# Editing a minibinder against an IS1 family transposase

The binder covers a mostly helical surface of an IS1 family transposase from Bacteroidota, where a polar loop leads into a helix bearing both charged and nonpolar side chains, and a nearby helix presents a tyrosine. Every structure and binding outcome here is a computed prediction, and none has been measured.

The target, possibly one domain of the full protein: MQRIVAKCIKVVYEKIKCIECRFSCVKNGISSGSQRYRCRSCGKEYEMDELCIYVKNKARKRWIAYAIRKDTREVVDFSIGSRTNRTLTKVTDTLILSNAVKVFTDKLINYKYLLPSSIHSTKNRGTNHIERKNLTLRTHLKRLGRKTICFSRSIAMLAACLKIYFWA

The starting binder, 87 residues long: SDLDELEELLEQPIVADPRERARQMLNRARGGLRMLRAYERGEIPDMSEEEYQAEREEFEEAMRKFREAYERYPDPEVERFFREELQ

Structure prediction before any mutation:
Amino acid sequence: MQRIVAKCIKVVYEKIKCIECRFSCVKNGISSGSQRYRCRSCGKEYEMDELCIYVKNKARKRWIAYAIRKDTREVVDFSIGSRTNRTLTKVTDTLILSNAVKVFTDKLINYKYLLPSSIHSTKNRGTNHIERKNLTLRTHLKRLGRKTICFSRSIAMLAACLKIYFWA
Amino acid sequence: SDLDELEELLEQPIVADPRERARQMLNRARGGLRMLRAYERGEIPDMSEEEYQAEREEFEEAMRKFREAYERYPDPEVERFFREELQ
């Protein structure tokens, strides 16, 4: 858990941290009795999008901004809030720190100012995997909402549910 | 417990080094400022006034927090930003 959000950066962890992006490396097998590690984040392409949900009732909107690796479809980060730079920048910062080589988004103007133009693309079908994930995520959250009313009324509970869904 | 760890991690920055944290916050500040000024120059016709005001309010609050952090972790590039760019 800590490695997903902040833990990659302490001096004690430098030997298991990617020098380029400072994200945690993962175990990559044993060779000649030594544990090998590799960076899972560096040099990859990502998709980022925002998904609207309602907390409490339909009069209050909340947005989930999140990004996935294009090749594995794994979620690398998310943020919950308004559809503004404050919410989006947490995720774009993670992608930049991961040395992303390409980030695909829709044409929301914010992305032009949050992502270096050298890595940002709004090409057609660039976000096809995250758009499919939006559908399954909506379905999952809707099912949880029917089972636990508190989930829809608490940002902390929503964040916990998302962490479990994305990374359990 | 996992919930306690999640809450603690949600508040922690991605970068713990204070100097790198200041530069990360500077990148956010520059991006936000460029967008607000582009709107003010009429360069973002699809953004509504309500959207702009929400962005501006959140940016101003972020700048107050950024200035407080600067007091604890001085950085020449951050000082230049407040002195020359934010004005």

In the starting model, binder helix 2 lays R28 against target T89 and D93, and M35 against target N85, N110 and Y113. Binder R34 and the loop residue I44 also meet Y113. From helix 3, binder E55 and E58 hydrogen-bond around the target's S82–N85 stretch. Each trial edits the best design so far, called the parent.

## 1. M35I

Here's the deal with M35I: it is predicted to bind much worse. In the parent, binder M35 reaches from helix 2 to target N85, N110 and Y113, whereas the variant has no reliable placement on the target. Isoleucine is also hydrophobic, but it is shorter and branches near the backbone, so the site may need methionine's reach and flexibility. The edit is dropped.

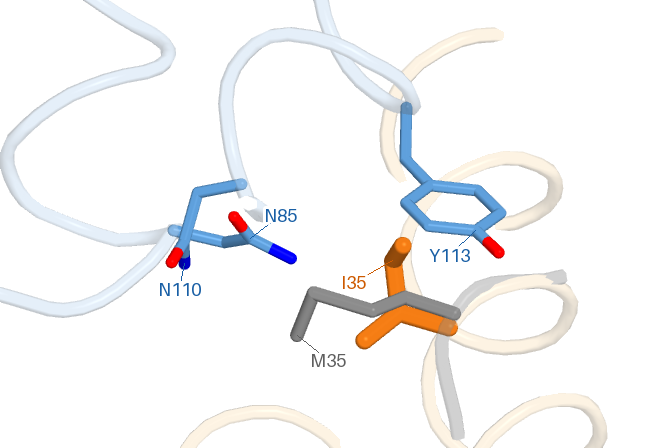
M35I laid onto the parent's pose near target N85, N110 and Y113, with the old side chain gray, the new one orange and target residues blue. Only one of the repeated predictions is pictured each time, with dashes for its possible hydrogen bonds; only those that persist from model to model count as bonds in the text.

## 2. A54I

In a word, the prediction for A54I is "better". Binder A54, on helix 3, has no consistent target contact, and isoleucine only grazes target T84. However, the pose shifts, and binder R34 gains a hydrogen bond to the backbone of target Y113. The benefit may owe more to this reseating than to the light touch itself. The A54I variant becomes the parent.

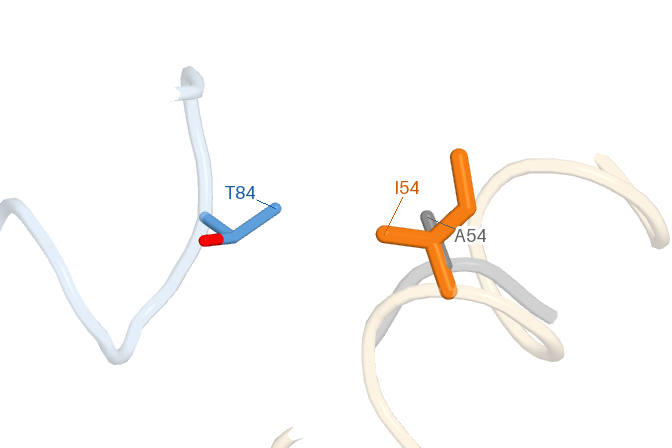
A54I beside target T84.

## 3. K65V

When it comes to K65V, predicted binding stays about where it was. Neither lysine nor valine at this helix 3 position keeps a contact with the target, which probably explains why losing the charge matters so little. The parent retains K65.

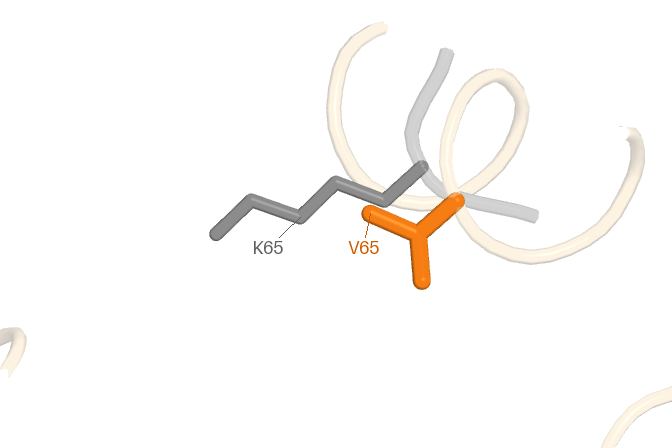
K65V, with no target residue close enough to draw.

## 4. L3K + L10F + E55K

The L3K + L10F + E55K variant is expected to bind far worse, and no dependable pose emerges. Binder L3 and L10, on helix 1, have no stable target contacts in the parent. Binder E55 lies against target T84 and N85, hydrogen-bonding to the N85 backbone and to N110. Lysine cannot accept hydrogen bonds as glutamate does, making E55K a suspect, but the helix 1 edits could also disturb the binder's fold. None is kept.

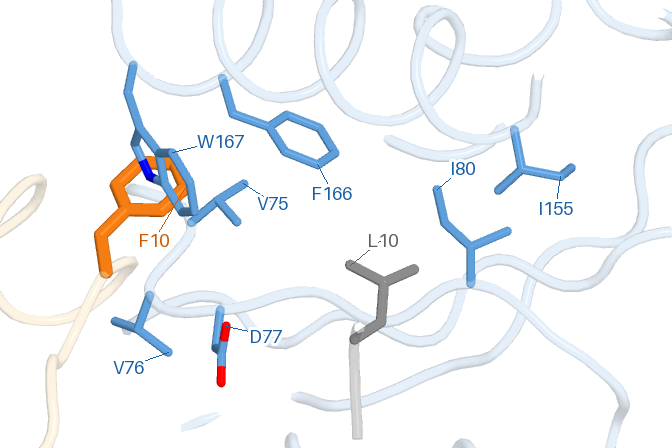
L10F laid onto the parent's pose, with target residues including V75, I80, I155, F166 and W167.

## 5. E7K + A38R + I54L

With E7K + A38R + I54L, modelled binding is badly compromised. The variant finds no convincing pose. In the parent, binder E7 on helix 1 has no regular target partner, I54 skims target T84, and A38 on helix 2 sits against target Y113. Arginine may be too large for alanine's place, though this combined trial cannot single it out. The parent stands.

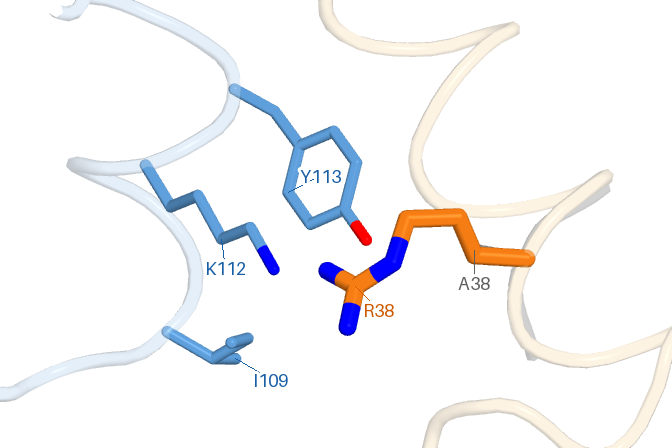
A38R laid onto the parent's pose near target I109, K112 and Y113.

## 6. A38V

The predicted binding verdict for A38V: greatly worsened. Here position 38 changes alone, and even valine leaves the binder without a trustworthy pose. Alanine's methyl group probably fills the available space against target Y113, and valine is also less comfortable in a helix. Crowding would fit the arginine variant too. A38 stays.

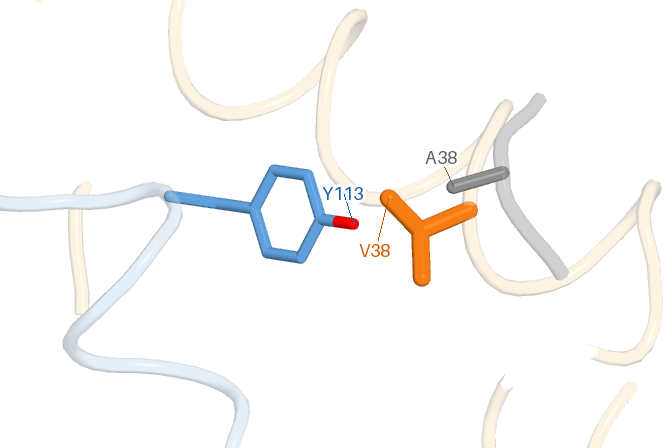
A38V laid onto the parent's pose beside target Y113.

## 7. Q24V + N27R + D46E

The story with Q24V + N27R + D46E is that predicted binding improves. On helix 2, binder Q24 touches and hydrogen-bonds to target D93. Valine gives up that bond but rests against both D93 and the nonpolar L97. Binder N27 has no lasting contact, while arginine forms a salt bridge with D93 and leans on target I96. In the loop, E46 brushes target I109, where D46 has no steady partner.

Binder R34 loses its hydrogen bond to the Y113 backbone. The new charge pairing and nonpolar contacts plausibly outweigh the losses, but no edit can claim the gain alone. All three pass into the new parent.

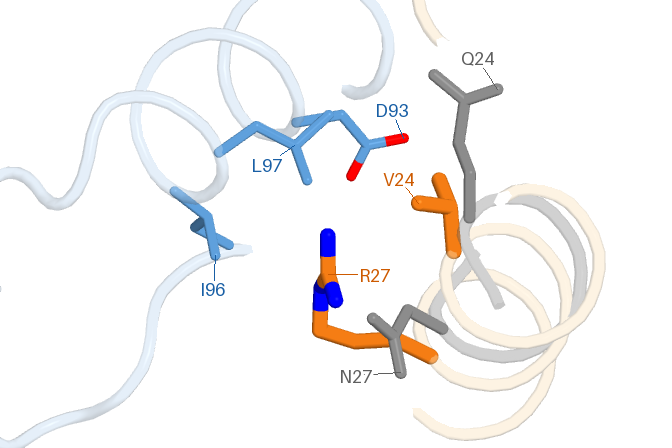
Q24V and N27R with target D93, I96 and L97.

## 8. V24I

Summed up in a word, the computed effect of V24I is neutral. Isoleucine meets the same target residues as valine, D93 and L97. This spot appears to have room for an extra carbon without rewarding it, so V24 remains.

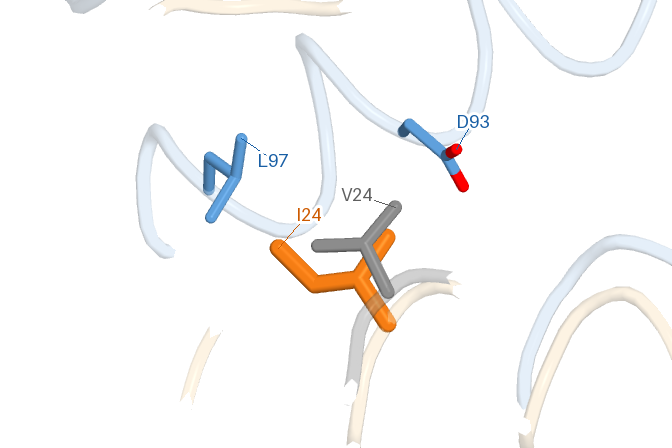
V24I beside target D93 and L97.

## 9. L3I + R28T + E55T

As for L3I + R28T + E55T, predicted binding gets worse. Binder position 3 has no settled target contact either way. Binder R28 lies along target T89 and forms a salt bridge with D93, while E55 hydrogen-bonds to N85 and N110. Threonine is short and uncharged, and the variant adopts a different pose: T28 meets target A160 and I164, and T55 touches M157 and hydrogen-bonds to R143. Losing both long, charged side chains may release the binder from its original site. The edits are set aside.

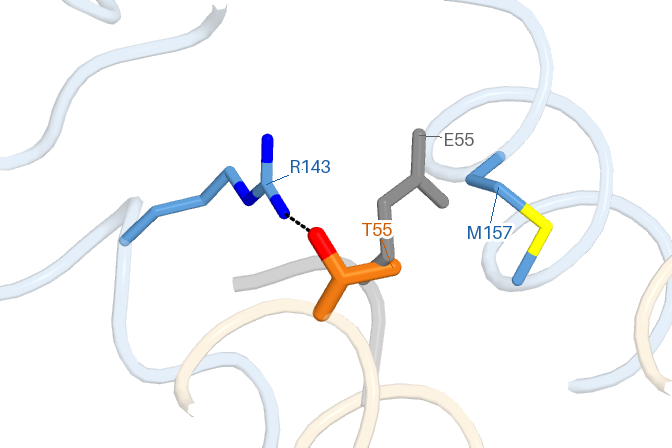
E55T near target R143 and M157, with the old binder laid onto the new pose.

## 10. I14P

The I14P variant probably binds about equally well, by prediction. Binder I14, in a loop, makes only glancing contact with target I4, K90, T94 and L97. Proline is similarly peripheral, grazing target R22 and T94. The loop seems to tolerate proline's rigid ring, but the parent keeps I14.

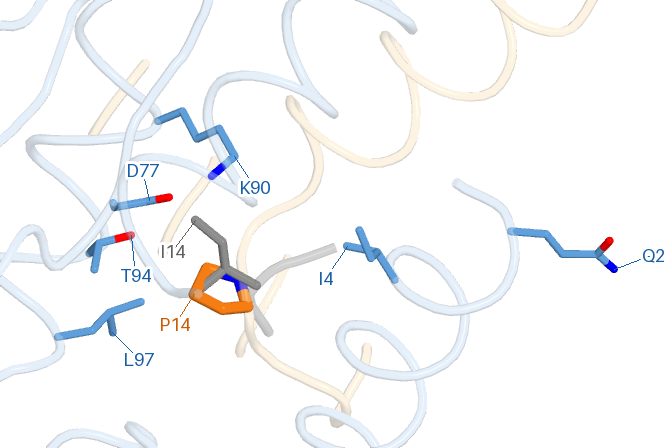
I14P with target Q2, I4, D77, K90, T94 and L97.

## 11. R28S + E55K + E58R

If R28S + E55K + E58R were adopted, predicted binding would be essentially unchanged. The pose, however, is different. Binder position 28 leaves target T89 and D93 for S98. Position 55 trades its hydrogen bonds to N85 and N110 for one to the A100 backbone. In the parent, E58 hydrogen-bonds to target S82 and T84 and forms a salt bridge with R86, whereas R58 lies against P116 and hydrogen-bonds to S118.

The new contacts may compensate for the old, so this result does not show that the original site accepts reversed charges. The parent is unchanged.

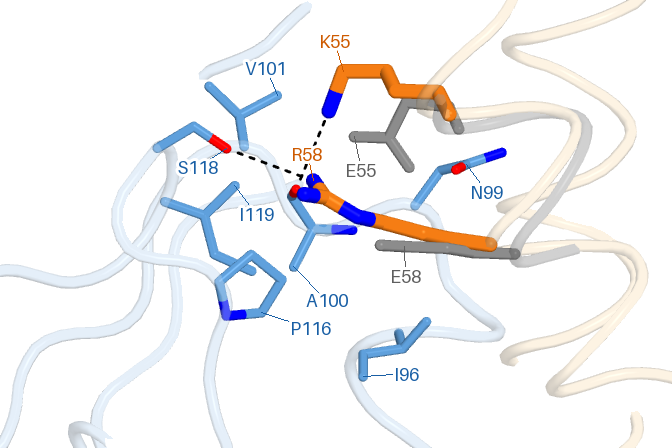
E55K and E58R with target residues including A100, P116 and S118, the old binder laid onto the new pose.

## 12. M35E

For M35E, the computed verdict is much weaker binding. No credible pose replaces the one in which binder M35 meets target N85, N110 and Y113. Glutamate is unbranched near the backbone, but its charge is probably costly to tuck against the tyrosine ring. Together with the isoleucine result, this suggests that both shape and nonpolar character matter. M35 is retained.

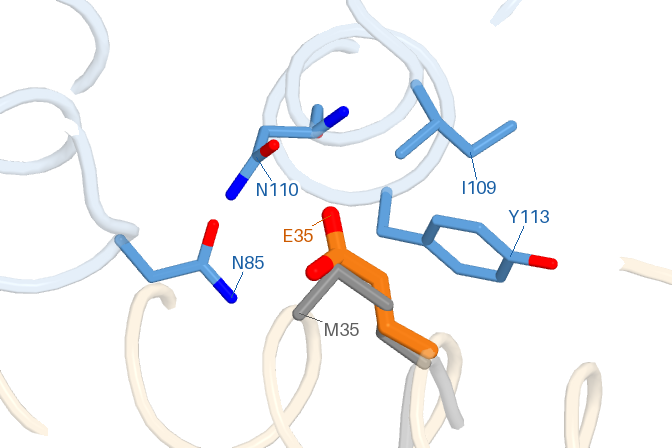
M35E laid onto the parent's pose near target N85, I109, N110 and Y113.

## 13. M35I

Here is how M35I fares in the current parent: it is again predicted to bind far worse. Methionine still contacts target N85, N110 and Y113, and the isoleucine variant again cannot be placed with confidence. The edits gained since trial 1 do not appear to offset the presumed mismatch in shape. The edit is discarded.

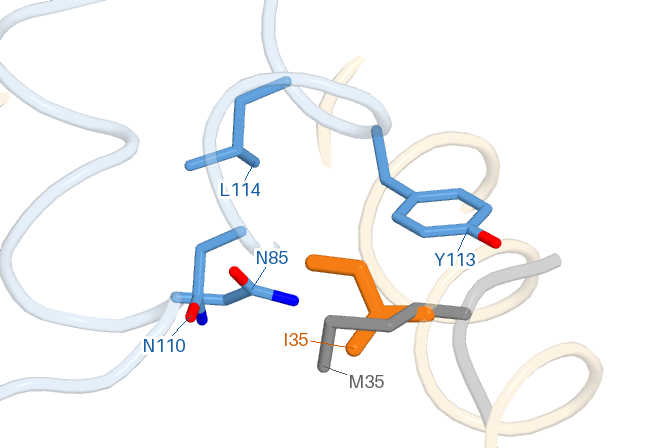
M35I laid onto the parent's pose near target N85, N110, Y113 and L114.

## 14. R27L + E55M + E58Q

The short version for R27L + E55M + E58Q is "much worse" in predicted binding. Binder L27 keeps contact with target I96 and adds P116, but loses the D93 salt bridge. M55 only brushes target N85, without glutamate's hydrogen bonds. Q58 still touches target T84 and R86 and hydrogen-bonds to T84, but the S82 bond and R86 salt bridge disappear.

The pose also shifts, costing binder R28 its close packing with D93 and M35 its contact with N85. Neutral side chains seem poor substitutes for this charged network, although the individual costs are unresolved. None carries forward.

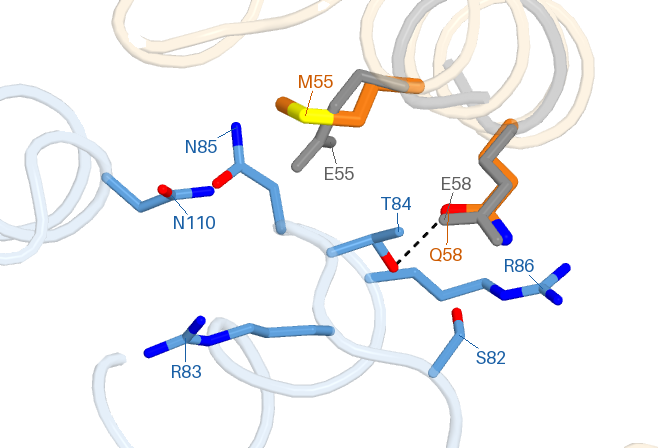
E55M and E58Q with target S82, R83, T84, N85, R86 and N110.

## 15. I14A + V24Q + E55F

When it comes to I14A + V24Q + E55F, predicted binding falls sharply, with no reliable pose. The edits shorten the binder's lightly engaged I14, restore glutamine where V24 meets target D93 and L97, and put a bulky ring where E55 hydrogen-bonds to target N85 and N110. Position 14 has tolerated proline, and earlier parents carried Q24, so E55F is the likeliest cause, though it is not isolated. The parent stays.

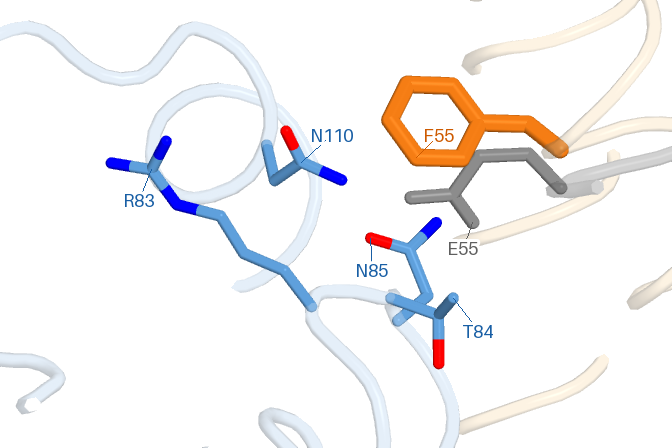
E55F near target R83, T84, N85 and N110.

## 16. I44V

The I44V variant is predicted to bind about as well as the parent. In the loop after helix 2, binder I44 touches target I109 and Y113, while the shorter valine reaches only I109. Binder R34, M35 and A38 also cover Y113 in the parent, which may make this contact dispensable. The edit is not adopted.

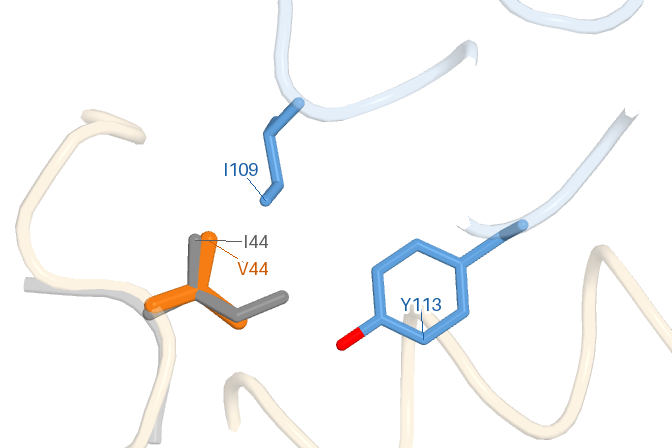
I44V beside target I109 and Y113.

## The resulting design

The best design comes from trial 7 and carries Q24V + N27R + D46E + A54I. It is predicted to bind better than the start, with a confidently modelled interface that also brings binder L6 and E7 against target A156.

Its sequence: SDLDELEELLEQPIVADPRERARVMLRRARGGLRMLRAYERGEIPEMSEEEYQIEREEFEEAMRKFREAYERYPDPEVERFFREELQ

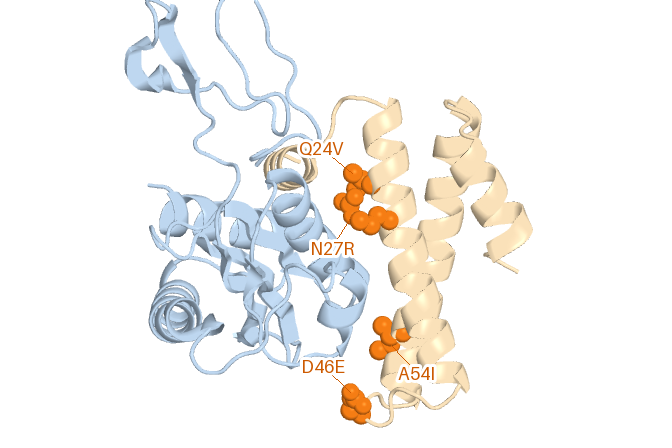
The whole final complex, with the target pale blue, the binder pale orange and side chains that differ from the start as orange spheres.

## What this target wants

The clearest predicted preferences lie around target Y113. They favor a long, flexible, nonpolar methionine at binder position 35, reaching N85 and N110 as well, and a small alanine at 38. Isoleucine or glutamate at 35, and valine at 38, are the substitutions most clearly worth avoiding. At 44, either isoleucine or valine serves against target I109.

Along the target helix bearing D93, the predictions favor arginines at binder 27 and 28 to pair with that aspartate, and valine or isoleucine at 24 against L97. Around target S82–R86 and N110, they favor glutamates at binder 55 and 58 for hydrogen bonding and, at 58, charge pairing with R86. The evidence for these charged positions comes from combined edits, but every variant that replaces E55 either fares worse or moves to another pose.

Isoleucine at binder 54 is favored over alanine, perhaps through how it seats the binder, while positions 14 and 65 tolerate the single substitutions tried. Overall, the predictions favor preserving the close fit at Y113 and matching the target's charges at D93 and R86.